Scientist: The target is a TfoX/Sxy family protein from Hyphomicrobiales: MAVSKEFAECLREQFSVVPGSETRRMFGGVGVFRHGLMYALGTSGGRLAFKTDSETIPAFEAAHCEEWIHTRANGTTARMGYWYAPDYILDDPEAFEKWAFEAYVTAVRADSRKPAGKRKLK

The starting nanobody, numbered sequentially, is: QVQLVESGGGLVQAGGSLRLSCAASRSPSVGFFMGWYRQAPGKQRELVADILYDVVEFYADSVKGRFTIARDNAKNTAYLQMNSLKPEDTAVYYCNAFGYTTPSGSLWGQGTQVTVSS

Structure prediction before any mutation:
Amino acid sequence: MAVSKEFAECLREQFSVVPGSETRRMFGGVGVFRHGLMYALGTSGGRLAFKTDSETIPAFEAAHCEEWIHTRANGTTARMGYWYAPDYILDDPEAFEKWAFEAYVTAVRADSRKPAGKRKLK
Amino acid sequence: QVQLVESGGGLVQAGGSLRLSCAASRSPSVGFFMGWYRQAPGKQRELVADILYDVVEFYADSVKGRFTIARDNAKNTAYLQMNSLKPEDTAVYYCNAFGYTTPSGSLWGQGTQVTVSS
């Protein structure tokens, strides 16, 4: 399943508000990266999700967002560590930037917890 | 069309090591989520390990501490390092790359045989 070129281009344009962001088309979706860290993704169904952690999840819950849950081929589930973006930010560039940048900060926190030889940021 | 190709299987004595590789035939088609499953004769296919991009999400209890999953995203390749192999690890090992929203986003390799002799 491939993501539409239109959706991929839409994401690229929207994420331009976070300077240094790059989109990469991948099997089943689009990854959004900054400084080598993935912090958001677009699904083949045309939905946007942000990287989260325990510090940011309460904001997603307050906005009534859904967590992205993956069902594996064996029927078990995996929590992706991503939540779908609030709908209202898609038409509000200032809000979009704030939510997207917080997701990038989340990716930075995750990177900082890696062993020094495995970190992407220095 | 994208294909996953496993390699690195073979016959090894108990206590030995093997490294499995899974490569996508075409970039950028390798999905965010890659994993290894295995199936012994007469058994159900079981999840061994999987990884979202570069974060390990799961190891089966039976392999924890012995197996390590990793991926090299520049090469679109996932690896399964198998150490301290036991006869019960004998199985066909399958690579899986899964998309984000539908079962049709899942892609399987052909499998590679791992045989661990006592």

Colleague: All structures and outcomes here come from computational prediction, not from measurement.

Scientist: What happens with the binder swaps L52->F and G105->P?

Colleague: L52, in CDR2, rests against target M80 and Y82, while G105, in CDR3, grazes target F27. The pair is expected to enhance affinity and becomes the reference. F52 keeps the leucine's partners and adds target W68, so a ring may fill this hydrophobic patch better. P105 makes no lasting contact, though it could stiffen the loop.

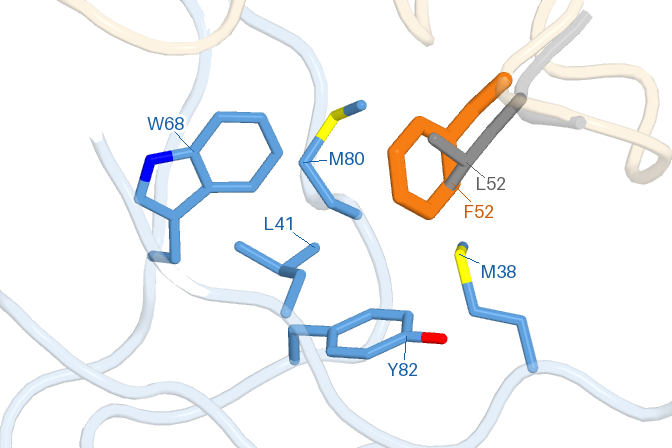
L52->F beside target W68, M80 and Y82, with the old side chain gray, the new one orange and target residues blue. Each close-up shows one of several predicted models, with close polar atoms joined by dashes; only those that persist from model to model count as bonds in the text.

Scientist: What about S29->A in CDR1?

Colleague: S29 shares a backbone hydrogen bond with target F27. Predicted affinity is essentially unchanged, so the reference stays. A29 only brushes F27, suggesting that bond contributes little here.

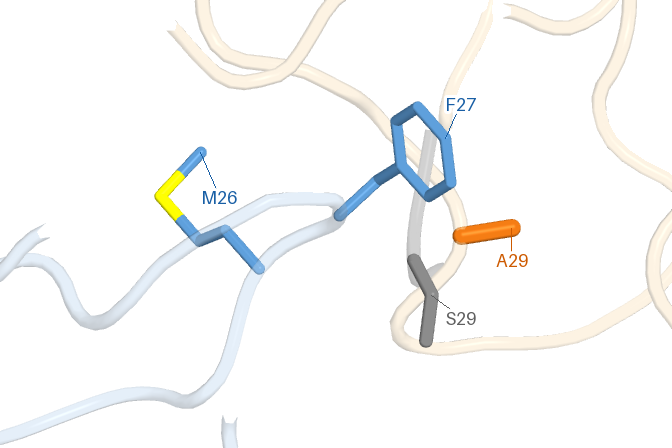
S29->A near target M26 and F27.

Scientist: And F98->L in CDR3?

Colleague: F98 lies against target H70, R72 and A73. No real change in affinity is expected, and the swap is dropped. Leucine makes just light contact with target F27 and H70, so the ring's packing seems dispensable.

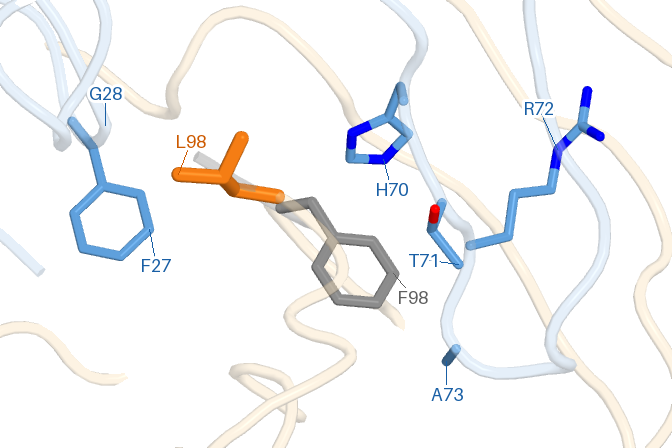
F98->L with target F27, H70, R72 and A73.

Scientist: How do D50->K and E57->W fare together?

Colleague: Both are in CDR2. D50 forms a salt bridge with target R72, and E57 skims target R72 and R79. This candidate is expected to reduce affinity sharply and is set aside. It has no reliable predicted placement. Lysine facing arginine could be repulsive, but the bulky tryptophan may also contribute.

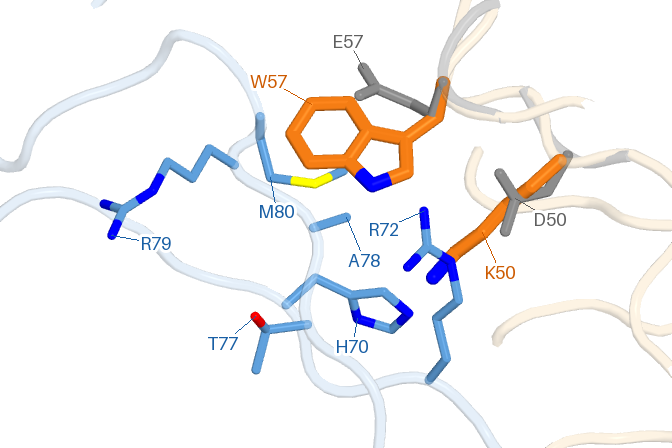
D50->K and E57->W, laid onto the earlier pose, near target R72 and R79.

Scientist: Next, D54->P with F58->I?

Colleague: In CDR2, D54 pairs with the charge of target K114, and F58 just reaches target R72. A large reduction in affinity is expected, so neither is kept. The binding arrangement becomes uncertain. The lost salt bridge, proline's backbone constraint or the missing ring could each be responsible.

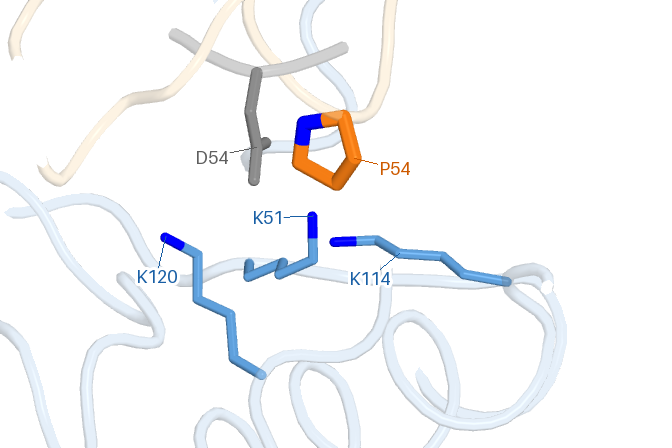
D54->P near target K51, K114 and K120.

Scientist: What of D50->N with D54->L?

Colleague: These aspartates bridge to target R72 and K114, respectively. Again the swaps are expected to reduce affinity greatly, with no dependable pose, and the reference stands. All these CDR2 candidates remove negative charge near basic target residues, a plausible common cause, though none isolates a position.

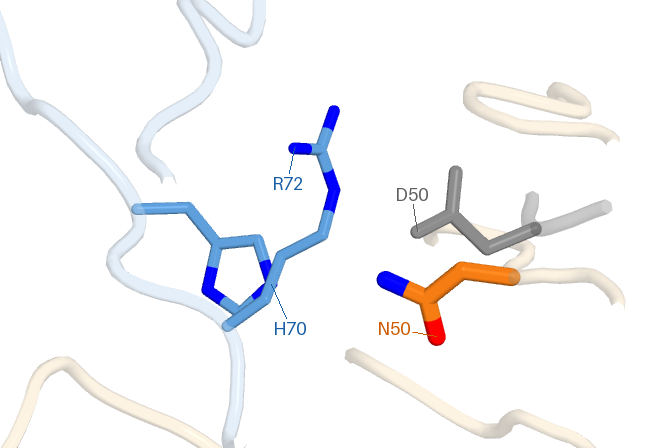
D50->N beside target H70 and R72.

Scientist: What does T101->D do in CDR3?

Colleague: T101 touches target T43 and S44, hydrogen-bonding to the serine. Aspartate is expected to enhance affinity, making this the reference. It retains the hydrogen bond while giving up the packing, perhaps because a carboxylate is a stronger acceptor for the serine hydroxyl.

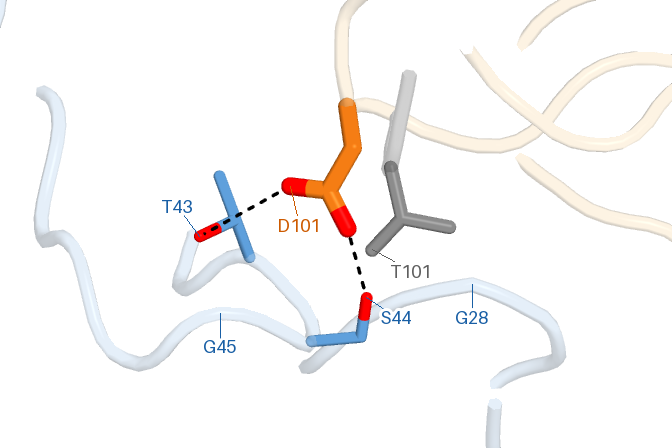
T101->D with target T43, S44 and G45.

Scientist: Suppose we combine G31->P and Y100->R?

Colleague: G31, in CDR1, lightly meets target M26 and F27. Y100, in CDR3, covers target G28, G29, T43 and W68. Expected affinity is reduced steeply, and both are discarded. No trustworthy pose emerges. Arginine may bring charge into a largely nonpolar site, or proline may distort CDR1.

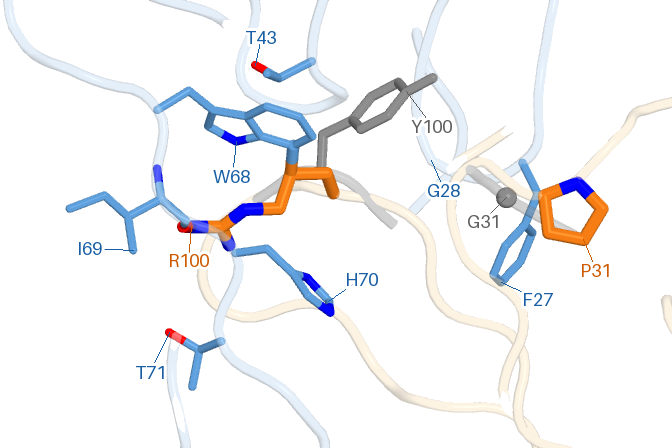
G31->P and Y100->R near target F27, G28, T43 and W68.

Scientist: And F58->L alone?

Colleague: F58 has only glancing contact with target R72. The swap is expected to reduce affinity, so it is not carried forward. Leucine grazes R72 too. Elsewhere, binder Y53 loses target M38 while binder E57 gains a salt bridge to R72. These mixed shifts don't clearly explain the result.

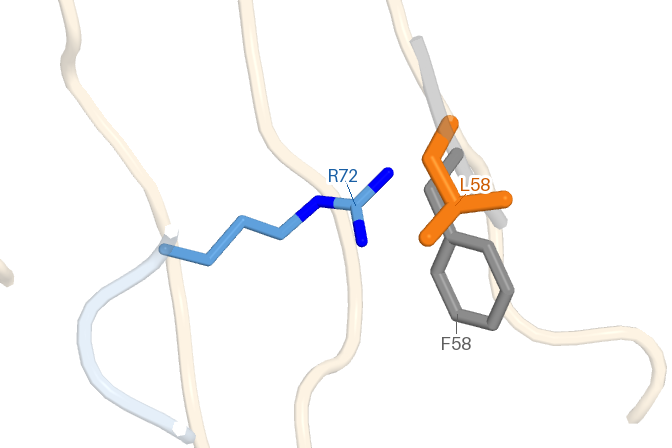
F58->L beside target R72.

Scientist: How about G31->F with Y100->L?

Colleague: G31 is still at the fringe of target M26 and F27, and Y100 against target G28, G29, T43 and W68. Together the swaps are expected to enhance affinity, giving a new reference. F31 stacks against F27, while L100 contacts target L41 and W68 and makes a backbone hydrogen bond with G28. Binder S29, V30 and F33 also gain contacts. A closer hydrophobic fit is likely, but the credit cannot be divided.

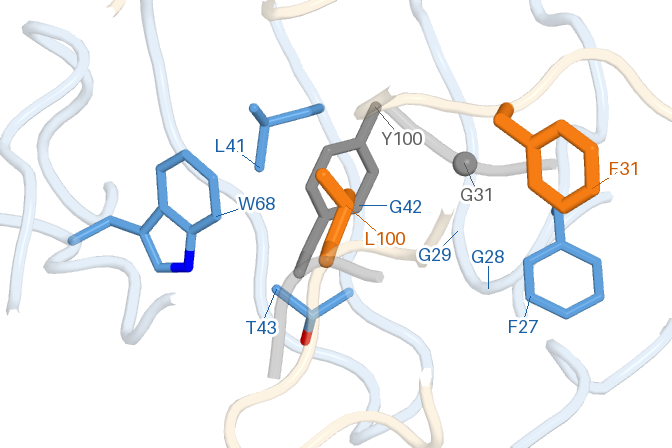
G31->F and Y100->L with target F27, G28, L41 and W68.

Scientist: What happens with F98->Q?

Colleague: F98 now leans on target H70. Enhanced affinity is expected from glutamine, and this becomes the reference. Q98 hydrogen-bonds to H70 and the backbone of target T71, and also lies against target R72. Since leucine made little difference earlier, this site probably rewards hydrogen bonding more than nonpolar bulk.

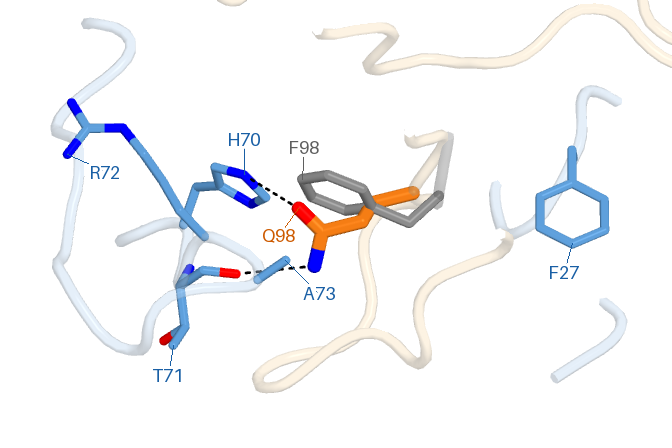
F98->Q with target H70, T71 and R72.

Scientist: And V30->W with G99->A?

Colleague: V30, in CDR1, touches target M26 and bonds to target F27 backbone to backbone. G99, in CDR3, skirts target F27, G28 and H70. The candidate is expected to reduce affinity substantially, so the reference holds. W30 adds target R24 and A99 meets target M1 and F27, but binder S29 loses its packing on M26 and F27. Extra bulk at either position may unseat the loops.

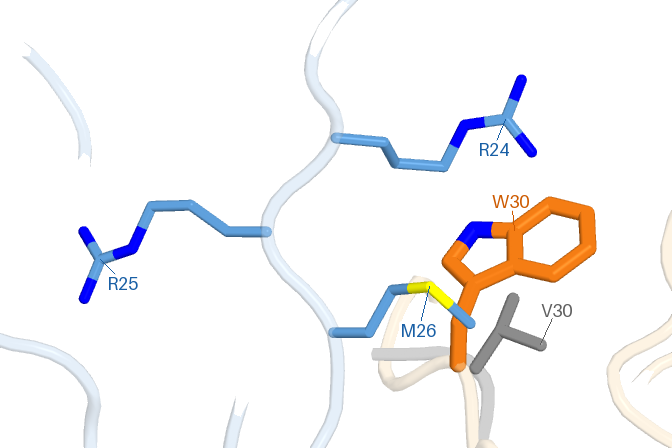
V30->W beside target R24, R25 and M26.

Scientist: What about D101->Y and L107->M in CDR3?

Colleague: D101 hydrogen-bonds to target S44, and L107 sits against target F27. The pair is expected to reduce affinity and is left behind. M107 keeps its partner, while Y101 spreads across target M1, F27, G28 and S44 without the hydrogen bond. Binder L100 also loses its backbone bond to target W68. The added packing may not repay those losses.

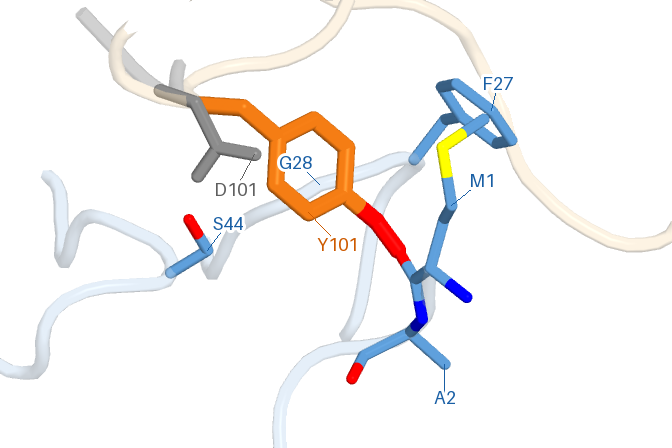
D101->Y with target M1, F27, G28 and S44.

Scientist: How does P103->S fare?

Colleague: P103, in CDR3, rests on target T71. Affinity is expected to stay about level, so proline remains. S103 hydrogen-bonds to target S44 instead, apparently an even trade.

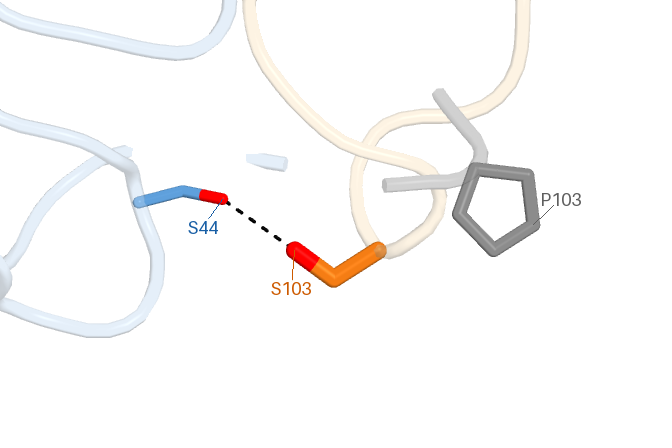
P103->S near target S44, with the old binder laid onto the new pose.

Scientist: And F33->V with L100->I?

Colleague: F33, in CDR1, contacts target W68, H70 and M80. L100 nestles among target G29, L41, T43 and W68, with backbone bonds to target G28 and W68. These swaps are expected to reduce affinity severely and are not kept. V33 retains only H70, and I100 shifts toward target M26, bonding to the backbone of target F27 instead. Both lose W68, suggesting that reach and shape matter beyond hydrophobicity, although neither is tested alone.

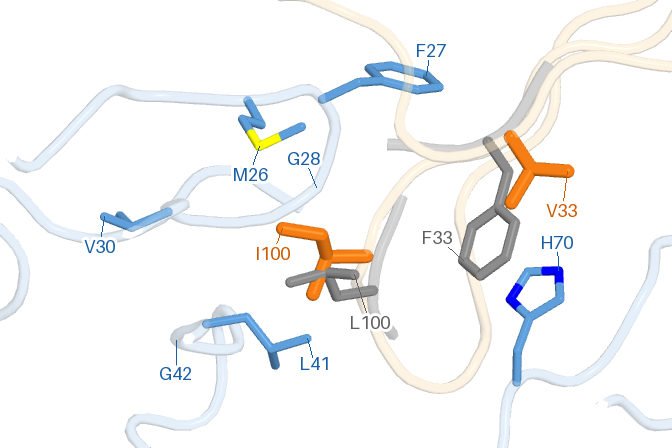
F33->V and L100->I near target M26, F27, L41 and H70.

Scientist: What does F32->N do in CDR1?

Colleague: F32 lies across target M26, G29, V30, G31 and M38. Asparagine is expected to reduce affinity, leaving the reference in place. It holds on to M26 alone, probably being too small and polar to cover this surface.

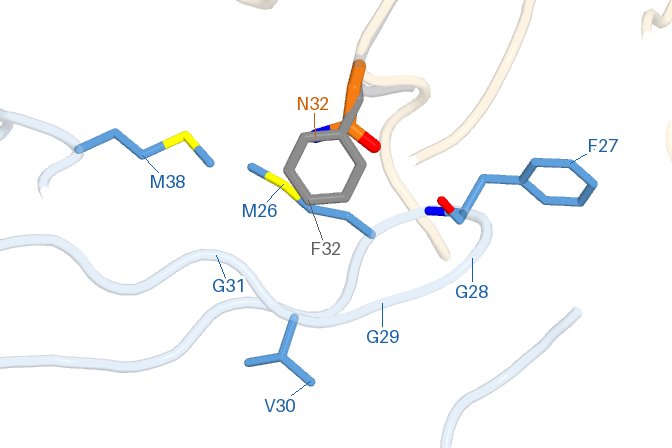
F32->N with target M26, G29, V30, G31 and M38.

Scientist: And F32->Y?

Colleague: The same phenylalanine spans target M26, G29 through G31, and M38. Reduced affinity is expected here too, so F32 stays. Tyrosine keeps the methionines but loses G29 through G31, and binder L100 loses its bond to target G28. The site seems to have little tolerance even for an added hydroxyl.

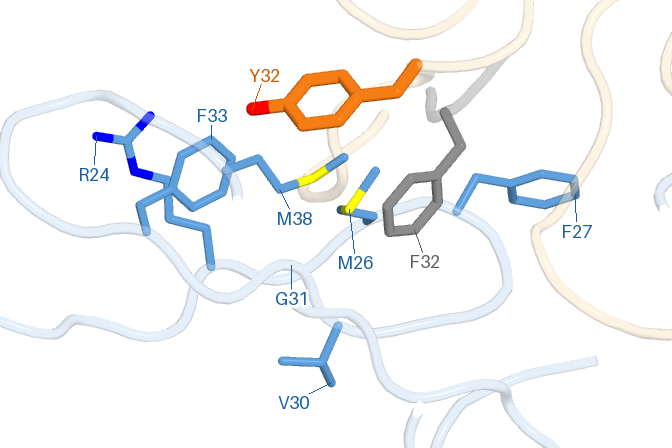
F32->Y with target M26, V30, G31 and M38.

Scientist: Which design comes out best overall?

Colleague: The one carrying G31->F, L52->F, F98->Q, Y100->L, T101->D and G105->P. Its interface is confidently modelled, and it is expected to enhance affinity greatly over the start: QVQLVESGGGLVQAGGSLRLSCAASRSPSVFFFMGWYRQAPGKQRELVADIFYDVVEFYADSVKGRFTIARDNAKNTAYLQMNSLKPEDTAVYYCNAQGLDTPSPSLWGQGTQVTVSS

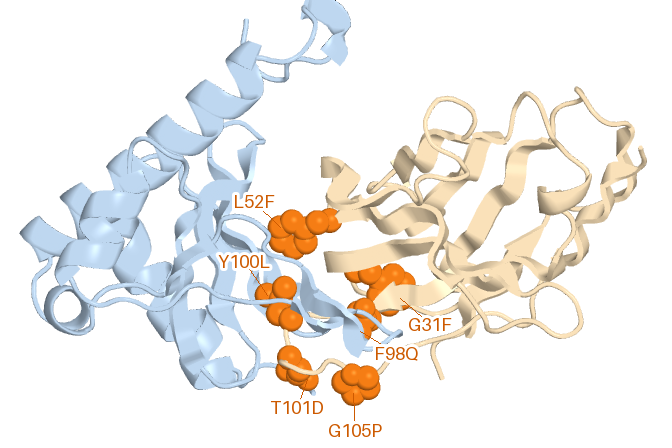
The final complex, with the target pale blue, the binder pale orange and side chains differing from the start as orange spheres.

Scientist: So what does this target want from a binder?

Colleague: The predictions favor a well-fitted hydrophobic core. That means binder F31 against target F27, F32 over target M26 and M38, and F33, F52 and L100 around target W68. Of these, only F32 is tested alone. Beside that core they favor polar partners: binder Q98 for target H70 and T71, and D101 for target S44.

They also support keeping F58 and the CDR2 acids, with binder E57 finally pairing with target R72 and D54 with target K120. Avoid polar groups at binder position 32. The combined swaps further caution against removing CDR2's negative charge, enlarging positions 30, 99 or 101, shrinking 33, or placing arginine or isoleucine at 100.